Designing a minibinder against a Bacillaceae FRG domain-containing protein

A lone tryptophan stands out among the leucines of this site on an FRG domain-containing protein from Bacillaceae. The surface is built from helices near both ends of the chain, with neighboring loop and strand residues. Everything said here about structures and binding outcomes is computed rather than measured.

Target sequence: MMKEKLQQWLLDRLSFSTMVYLPFTNDMRHNFEDAYDQLRKNQLERYNGPYPLYLLLHYLIVEKGCLVHGSNYANISMFEPRQQTLYNGKPVTAVFASSDGLWSLFFAVVNRLEYDGALKNLCIVTKNKRYYYFSLNRDWSGTLWREGTIYVLPSDSFVRGGAKAEWVSENPVSPVAKLAVKPEDFIFRNQVKRHDENEPHLRSLVKGLLYKE

Starting binder, 63 residues: MIDIKKLEKEIKEAIKIKEKENEKNKDPKFEEFLKRVKNYKNIEELIALLFIYLFGFDPEKFL

Modelled complex:
């Protein structure tokens, strides 16, 4: 019995935000190679090409073997390991990075300088499709989104975390490049759910996936 | 929009098919799932139990 078939069937019937990546065209490859060359030379602060930023991030990850990390802070020179929790609940002291650009964009542009509620989020990666759930405190008001930064990280010291797109390093990591990003670069911004802070995480997730969109 | 009643019926049918397949090589995790799902209260609990079984969420942390 294919547990994966039941997983895919269930995911497709729930109200996840989703992404299916297509092969890169030659024009995309040339554009993204130029951007990568400029990024490595510290000659590109913001991507201004004709394609969505999340496609450039995907190119850097899958074609150049990079990982990414989104942050509100623009001047991080070294990522230090910190006590955090893996996807499966296991505690770890590590630097976290992602092999998913859209996931990292959420953390780059969600305004953690003001928003102090819980982030309830999930990213499930299957062979051909990615499923996203993002949620913020429904009672919180203020400026939810801001400009942020995507850091491009070397993958050498990272191993898989608890989820397919989650990577962890027990060693400090210096970024090889960074990109300034805007809330508009996070294309799921209008699909983010609003949860009750007093509910368990799984209950909020299930309600968000079943009701309203 | 999700049709909740239709989804619930389809999940129950999928569980019955899986249950029949499980008769030959019993999976302890699926058996535990069956125990918990026997008396689910609503669609939300049914889906939560499926996530616990299918994706390995910690039931004590999330229920």
């Amino acid at each position: 019995m294919m547990k994966e078939k039941l997983q895919q069937w269930l995911l497709d019937r729930l109200s996840f935000s989703t992404m299916v990546y297509l092969p890169f065209t030659n024009d995309m490859r040339h554009n993204f190679e130029d951007a990568y060359d400029q990024l490595r030379k510290n000659q590109l602060e913001r991507y201004n090409g004709p394609y969505p930023l999340y496609l450039l991030l995907h190119y850097l990850i899958v074609e150049k073997g990079c990982l990414v990390h989104g942050s509100n802070y623009a001047n991080i020179s070294m990522f230090e390991p910190r006590q955090q929790t893996l996807y499966n609940g296991k505690p770890v002291t590590a630097v976290f990075a992602s092999s998913d650009g859209l996931w990292s964009l959420f953390f780059a542009v969600v305004n953690r300088l003001e928003y102090d509620g819980a982030l309830k989020n999930l990213c499930i990666v299957t062979k051909n499709k990615r499923y996203y759930y993002f949620s913020l405190n429904r009672d919180w008001s203020g400026t939810l989104w801001r400009e942020g930064t995507i850091y491009v990280l070397p993958s050498d010291s990272f191993v898989r975390g608890g989820a397919k797109a989650e990577w962890v390093s027990e060693n400090p990591v210096s970024p090889v490049a960074k990109l300034a990003v805007k809330p508009e670069d996070f294309i799921f911004r209008n699909q983010v759910k609003r949860h009750d802070e007093n509910e368990p995480h799984l209950r909020s997730l299930v309600k968000g996936l079943l009701y309203k969109e | 929009m999700i049709d909740i009643k239709k989804l619930e019926k389809e999940i129950k049918e999928a569980i019955k098919i899986k249950e029949k397949e499980n008769e030959k090589n019993k999976d302890p995790k699926f058996e535990e799932f069956l125990k918990r799902v026997k008396n689910y209260k609503n669609i939300e609990e049914l889906i939560a139990l499926l996530f616990i079984y299918l994706f390995g969420f910690d039931p004590e942390k999330f229920l």

Substitutions are always in the binder. Each variant is made from and compared with the working design, meaning the best so far.

1. For the binder carrying Glu44 to Arg, Phe51 to Tyr and Phe62 to Tyr, predicted association is disfavored relative to the starting design. Arg44 loses glutamate's hydrogen bond to target Tyr211 and brings a positive charge near target Lys207. The binder shifts, Tyr51 leaves most of phenylalanine's hydrophobic partners, and Tyr62 loses target Leu202. Charge repulsion and the cost of burying a hydroxyl are both plausible causes.

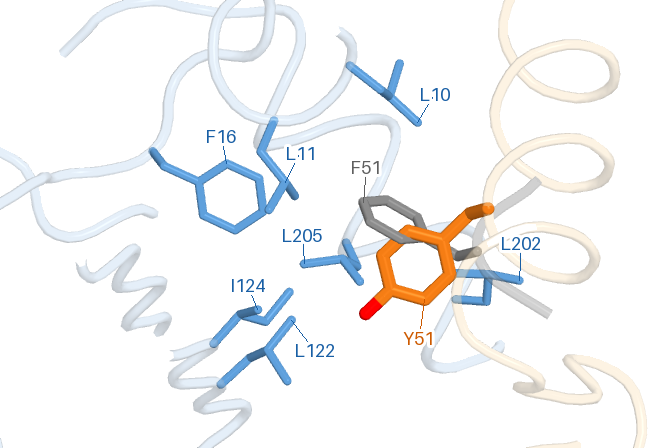
Binder Phe51 to Tyr, with the old side chain gray, the new one orange, and target residues including Leu10, Ile124 and Leu205 blue. Only one of the repeated predictions is pictured each time, with dashes for its possible hydrogen bonds; a bond that most other predictions lack is treated as absent in the text.

2. Within the binder, changing Lys18 to Arg and Phe62 to Trp increases predicted affinity, and this becomes the working design. In the C-terminal loop, Trp62 keeps target Leu202 and trades target His201 for Arg203, adding a backbone hydrogen bond. Arg18, like lysine, only grazes target Met1, but binder Ile17 now meets that residue and binder Glu21 hydrogen-bonds to the target's Met2 backbone. Either region could supply the gain.

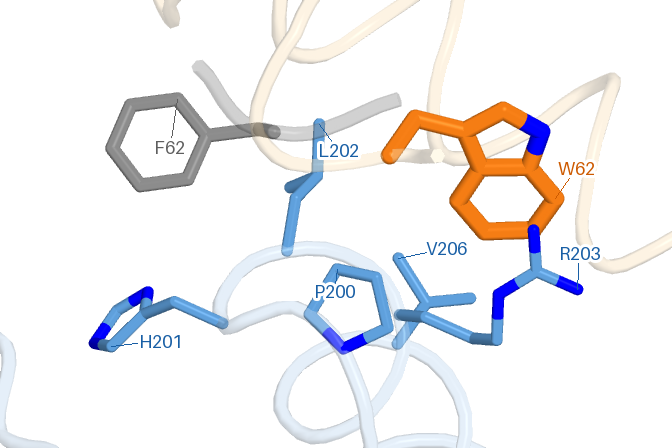
Binder Phe62 to Trp beside target His201, Leu202 and Arg203.

3. Predicted affinity for the Ile43 to Met and Lys61 to Asn variant stays about the same, so neither is kept. Methionine covers target Leu210 as isoleucine does. Asn61 retains the backbone hydrogen bond to target Leu202 and adds one to target Arg203, without evident net benefit.

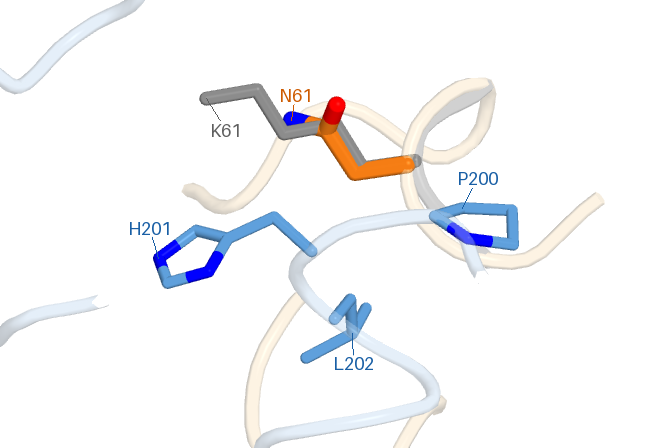
Binder Lys61 to Asn near target Pro200, His201 and Leu202.

4. With Phe55 to Arg and Trp62 to Leu, modelled association is disfavored. Arg55 hydrogen-bonds to target Gln7 but gives up target Leu11, while binder Leu54 loses its own bond to that glutamine. The smaller Leu62 no longer reaches target Arg203. The new polar contact apparently cannot repay the loss of the aromatic rings.

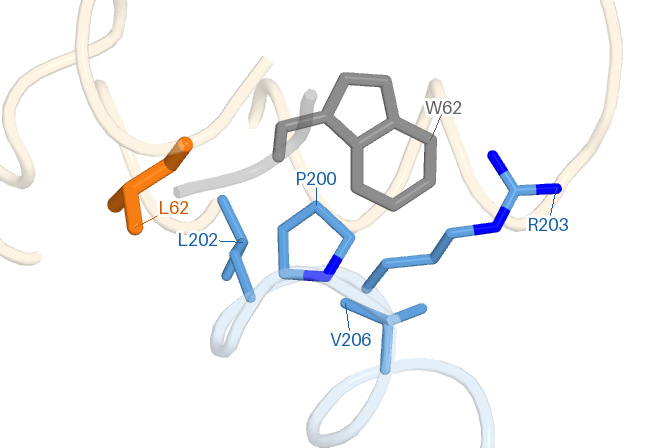
Binder Trp62 to Leu with target Leu202, Arg203 and Val206.

5. Changing Ile2 to Phe, Arg18 to Ile and Leu63 to Ala decreases computed affinity. Phe2 trades target Leu14 for Arg13, and position 63 stays peripheral. Ile18 finds target Leu6, but binder Ile17 loses target Met1 and binder Glu21 loses its bond to target Met2, suggesting a looser hold on the target's N-terminus.

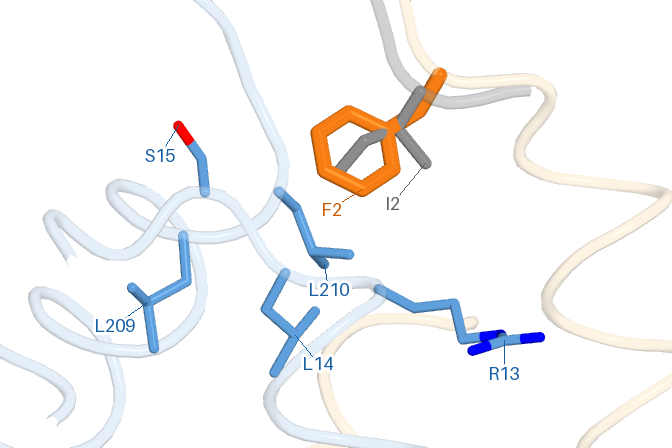
Binder Ile2 to Phe near target Arg13, Leu14 and Leu210.

6. Predicted affinity for the Ala14 to Trp and Ile52 to Ser variant goes down. Alanine fits against target Met1 and Trp9, whereas the bulky tryptophan meets target Leu6 instead. Small, polar Ser52 loses isoleucine's contact with target Leu202. One side chain may be too large and the other too small.

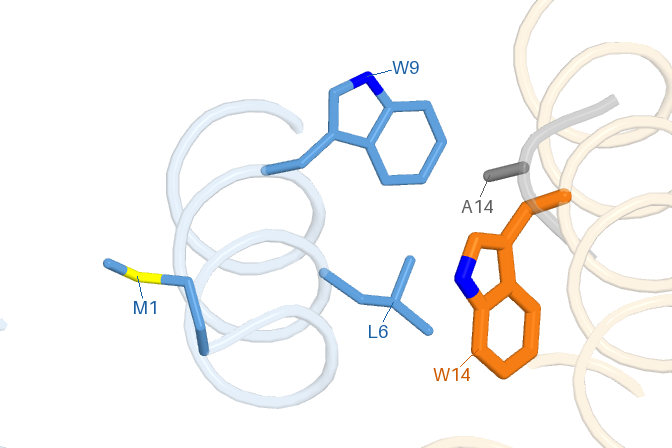
Binder Ala14 to Trp among target Met1, Leu6 and Trp9.

7. For the binder carrying Phe51 to Leu, Trp62 to Phe and Leu63 to Lys, predicted association is on par with the working design, which stays. Leu51 only brushes the hydrophobic patch, but binder Ile47 and Leu54 pick up target Leu14 and Leu10, perhaps compensating. Phe62 reproduces tryptophan's contacts, and Lys63 remains at the margin.

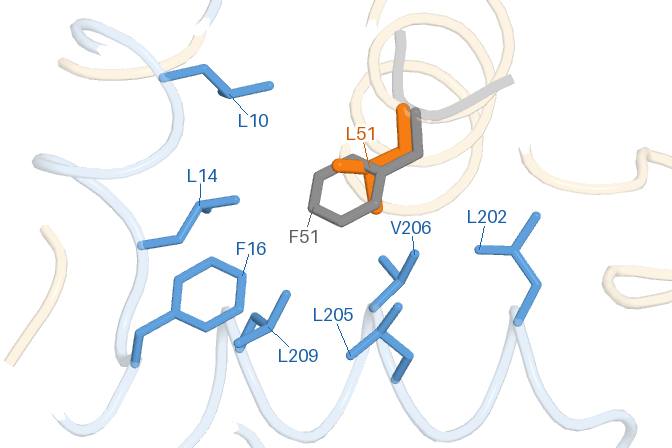
Binder Phe51 to Leu facing target Leu10, Leu202 and Leu205.

8. Changing Leu7 to Phe, Tyr53 to Leu and Phe57 to Thr sharply decreases predicted affinity. Phe7 adds target Leu10, but Leu53 scarcely reaches target Lys3, where tyrosine rests. Thr57 loses the ring's contacts with target Leu122, Leu202 and Leu205. Uncovering those leucines is a likely cost, though it is not tested alone.

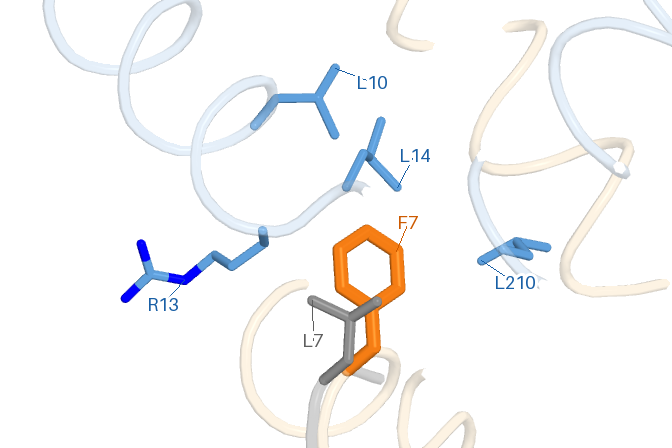
Binder Leu7 to Phe beside target Leu10 and Arg13.

9. Computed affinity for the Glu10 to Asp and Lys61 to Phe variant is essentially unchanged, and neither is kept. The shorter acid still lies against target Trp9. Position 61 bonds to target Leu202 through its backbone, which phenylalanine can do as well as lysine.

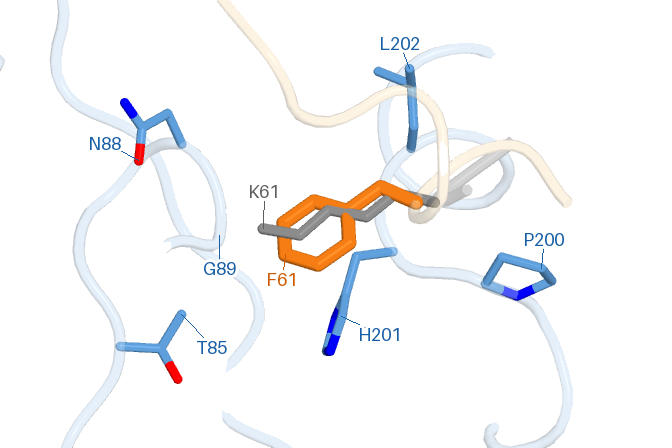
Binder Lys61 to Phe near target Asn88, His201 and Leu202.

10. With Ile11 to Glu and Leu50 to Met, predicted association is strongly disfavored. Met50 extends beyond target Leu10 to Leu6 and Trp9, yet Glu11 loses isoleucine's contact with that tryptophan. A carboxylate probably suits the indole surface poorly, and the longer methionine may also disturb the fit.

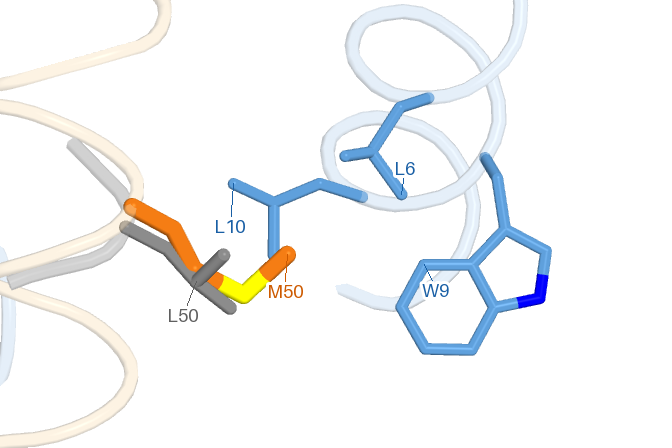
Binder Leu50 to Met against target Leu6, Trp9 and Leu10.

11. Changing Glu44 to Pro and Ile52 to Leu greatly decreases modelled affinity. Pro44 keeps target Val206 but loses target Lys207 and Tyr211, and Leu52 slips off target Leu202. Proline lacks an amide hydrogen and may distort helix 3, which would fit binder Ile43 also losing target Leu210.

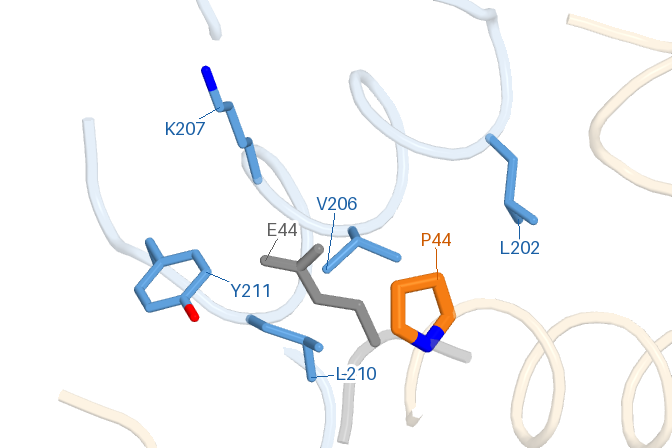
Binder Glu44 to Pro with target Val206, Lys207 and Tyr211.

12. Predicted affinity for the Ala14 to Gly and Ile17 to Lys variant goes down. Both helix 1 positions disengage from target Met1, and position 14 also leaves target Trp9. Glycine removes the contacting methyl group and tends to loosen helices. Together with variant 6, this suggests alanine is a good size here.

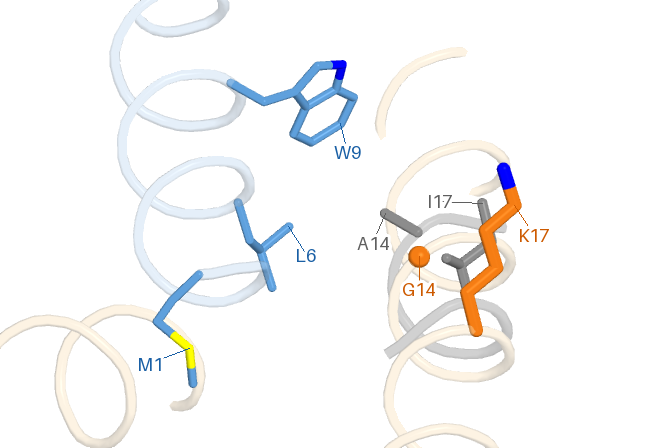
Binder Ala14 to Gly and Ile17 to Lys near target Met1, Leu6 and Trp9.

13. For the binder carrying Phe51 to Leu and Lys61 to Leu, computed association is on par with the working design, so neither carries forward. Leu61 preserves the backbone bond. Leu51 retains only target Leu202, while binder Ile47 and Leu54 again gain target Leu14 and Leu10. Neighbors seem able to cover for a smaller hydrophobic residue.

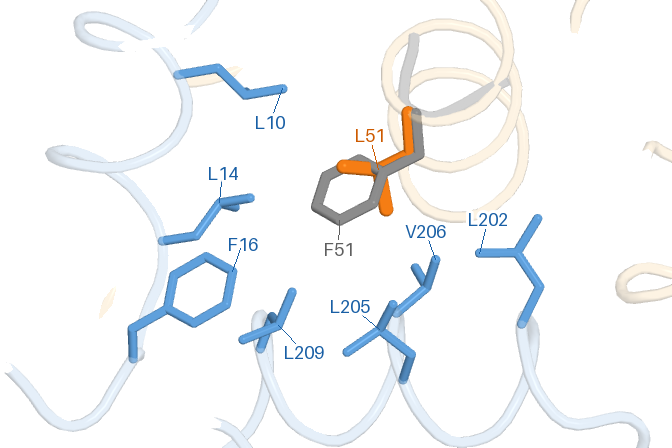
Binder Phe51 to Leu among target Leu10, Leu14, Phe16 and Leu202.

14. Changing Ile17 to Glu, Lys61 to Glu and Leu63 to Gln increases predicted affinity, and all three enter the working design. Glu17 replaces isoleucine's packing against target Met1 with a hydrogen bond between backbones. Glu61 bonds similarly to target His201 as well as Leu202, while Gln63 stays peripheral. Added negative charge may also suit this lysine- and arginine-bearing site, although neither glutamate forms a salt bridge.

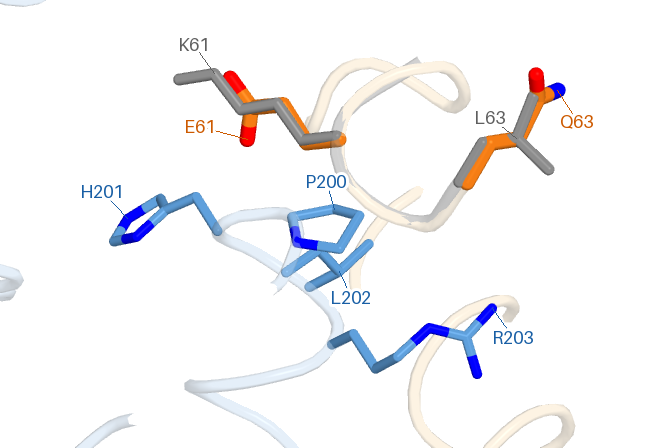
Binder Lys61 to Glu and Leu63 to Gln along target Pro200 through Arg203.

15. Expected affinity for the Ile43 to Ala, Glu44 to Leu and Glu61 to Arg variant goes down. Ala43 falls short of target Leu210, and Leu44 cannot make glutamate's hydrogen bond to target Tyr211. Arg61 meets target Asn88 and Gly89 and loses its backbone bonds. Any of these losses could contribute.

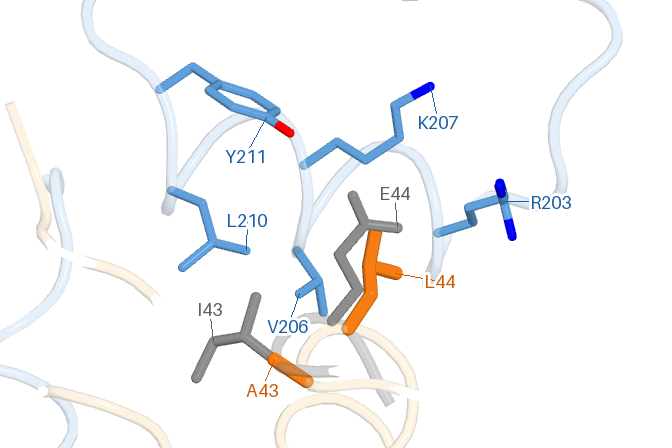
Binder Glu44 to Leu and Ile43 to Ala beside target Lys207, Leu210 and Tyr211.

16. With Leu7 to Pro, Glu17 to Asp and Phe55 to Tyr, modelled association is strongly disfavored. Pro7 gains target Trp9, but binder Glu10 and Ala14 lose it, suggesting that proline disturbs helix 1. Asp17 loses the bond to target Met1. Tyr55 trades target Leu11 for Leu10 and brings a hydroxyl into largely nonpolar surroundings.

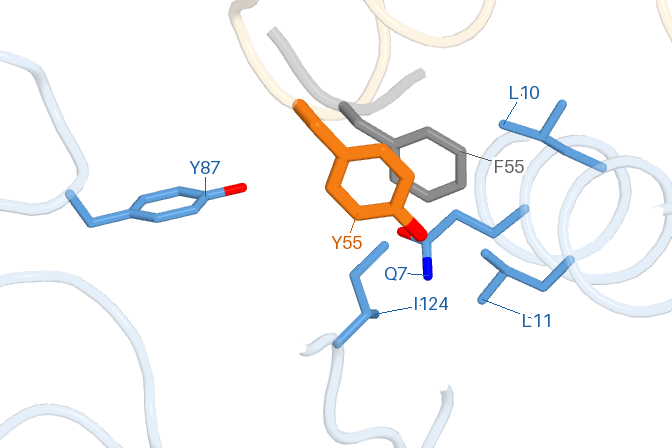
Binder Phe55 to Tyr among target Gln7, Leu10, Leu11 and Ile124.

17. Changing Met1 to Trp and Leu54 to Ile decreases predicted affinity. Trp1 only skims target Lys212, which methionine lies against. Ile54 keeps target Leu6 and Gln7 but loses target Lys3 and the backbone hydrogen bond to that glutamine. Branching closer to the backbone may fit this helical position less well.

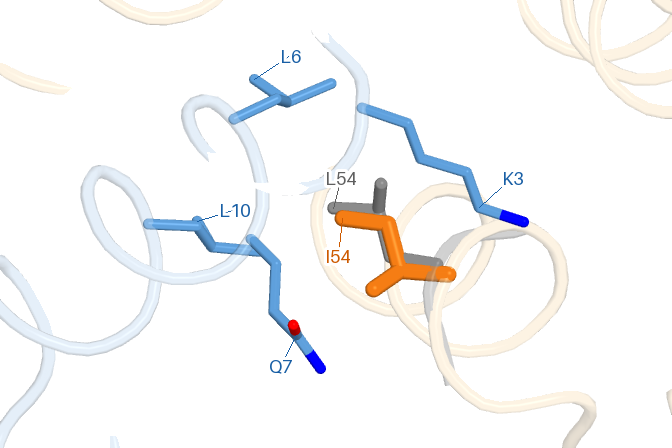
Binder Leu54 to Ile beside target Lys3, Leu6 and Gln7.

The best design overall is variant 14, which carries Ile17 to Glu, Lys18 to Arg, Lys61 to Glu, Phe62 to Trp and Leu63 to Gln. It is predicted to bind better than the start, with a confidently modelled interface.

Final sequence: MIDIKKLEKEIKEAIKEREKENEKNKDPKFEEFLKRVKNYKNIEELIALLFIYLFGFDPEEWQ

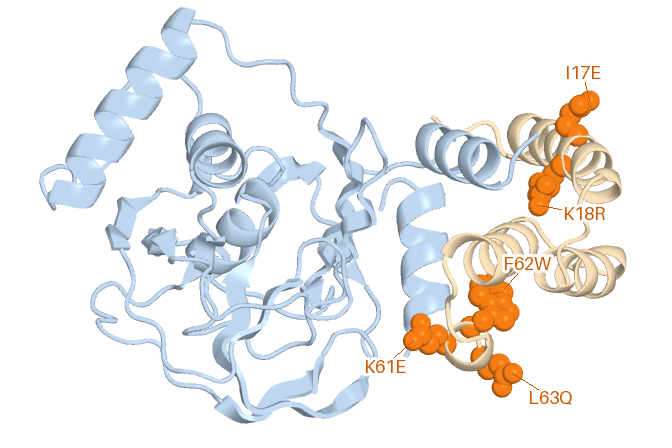
The final complex, with the target pale blue, the binder pale orange and side chains that differ from the start as orange spheres.

For this target, the predictions favor a hydrophobic face on binder helix 3 and the following loop. Ile43, Ile47, Leu50, Phe51, Ile52, Leu54, Phe55 and Phe57 cover the target's leucines, with leucine tolerated at 51. Binder Glu44 supplies a hydrogen bond to target Tyr211, while nonpolar Ile11 and small Ala14 on helix 1 suit target Trp9. At the edges, they favor binder Glu17 and Arg18 by the target's N-terminus, backbone bonding from Glu61, and an aromatic residue at 62.

Because every variant combines substitutions, the warnings are inferences. The predictions argue against proline in the binder's contacting helices, charge at 11, glycine or bulk at 14, more polar side chains at 51, 52, 55 and 57, and giving up the glutamate at 44.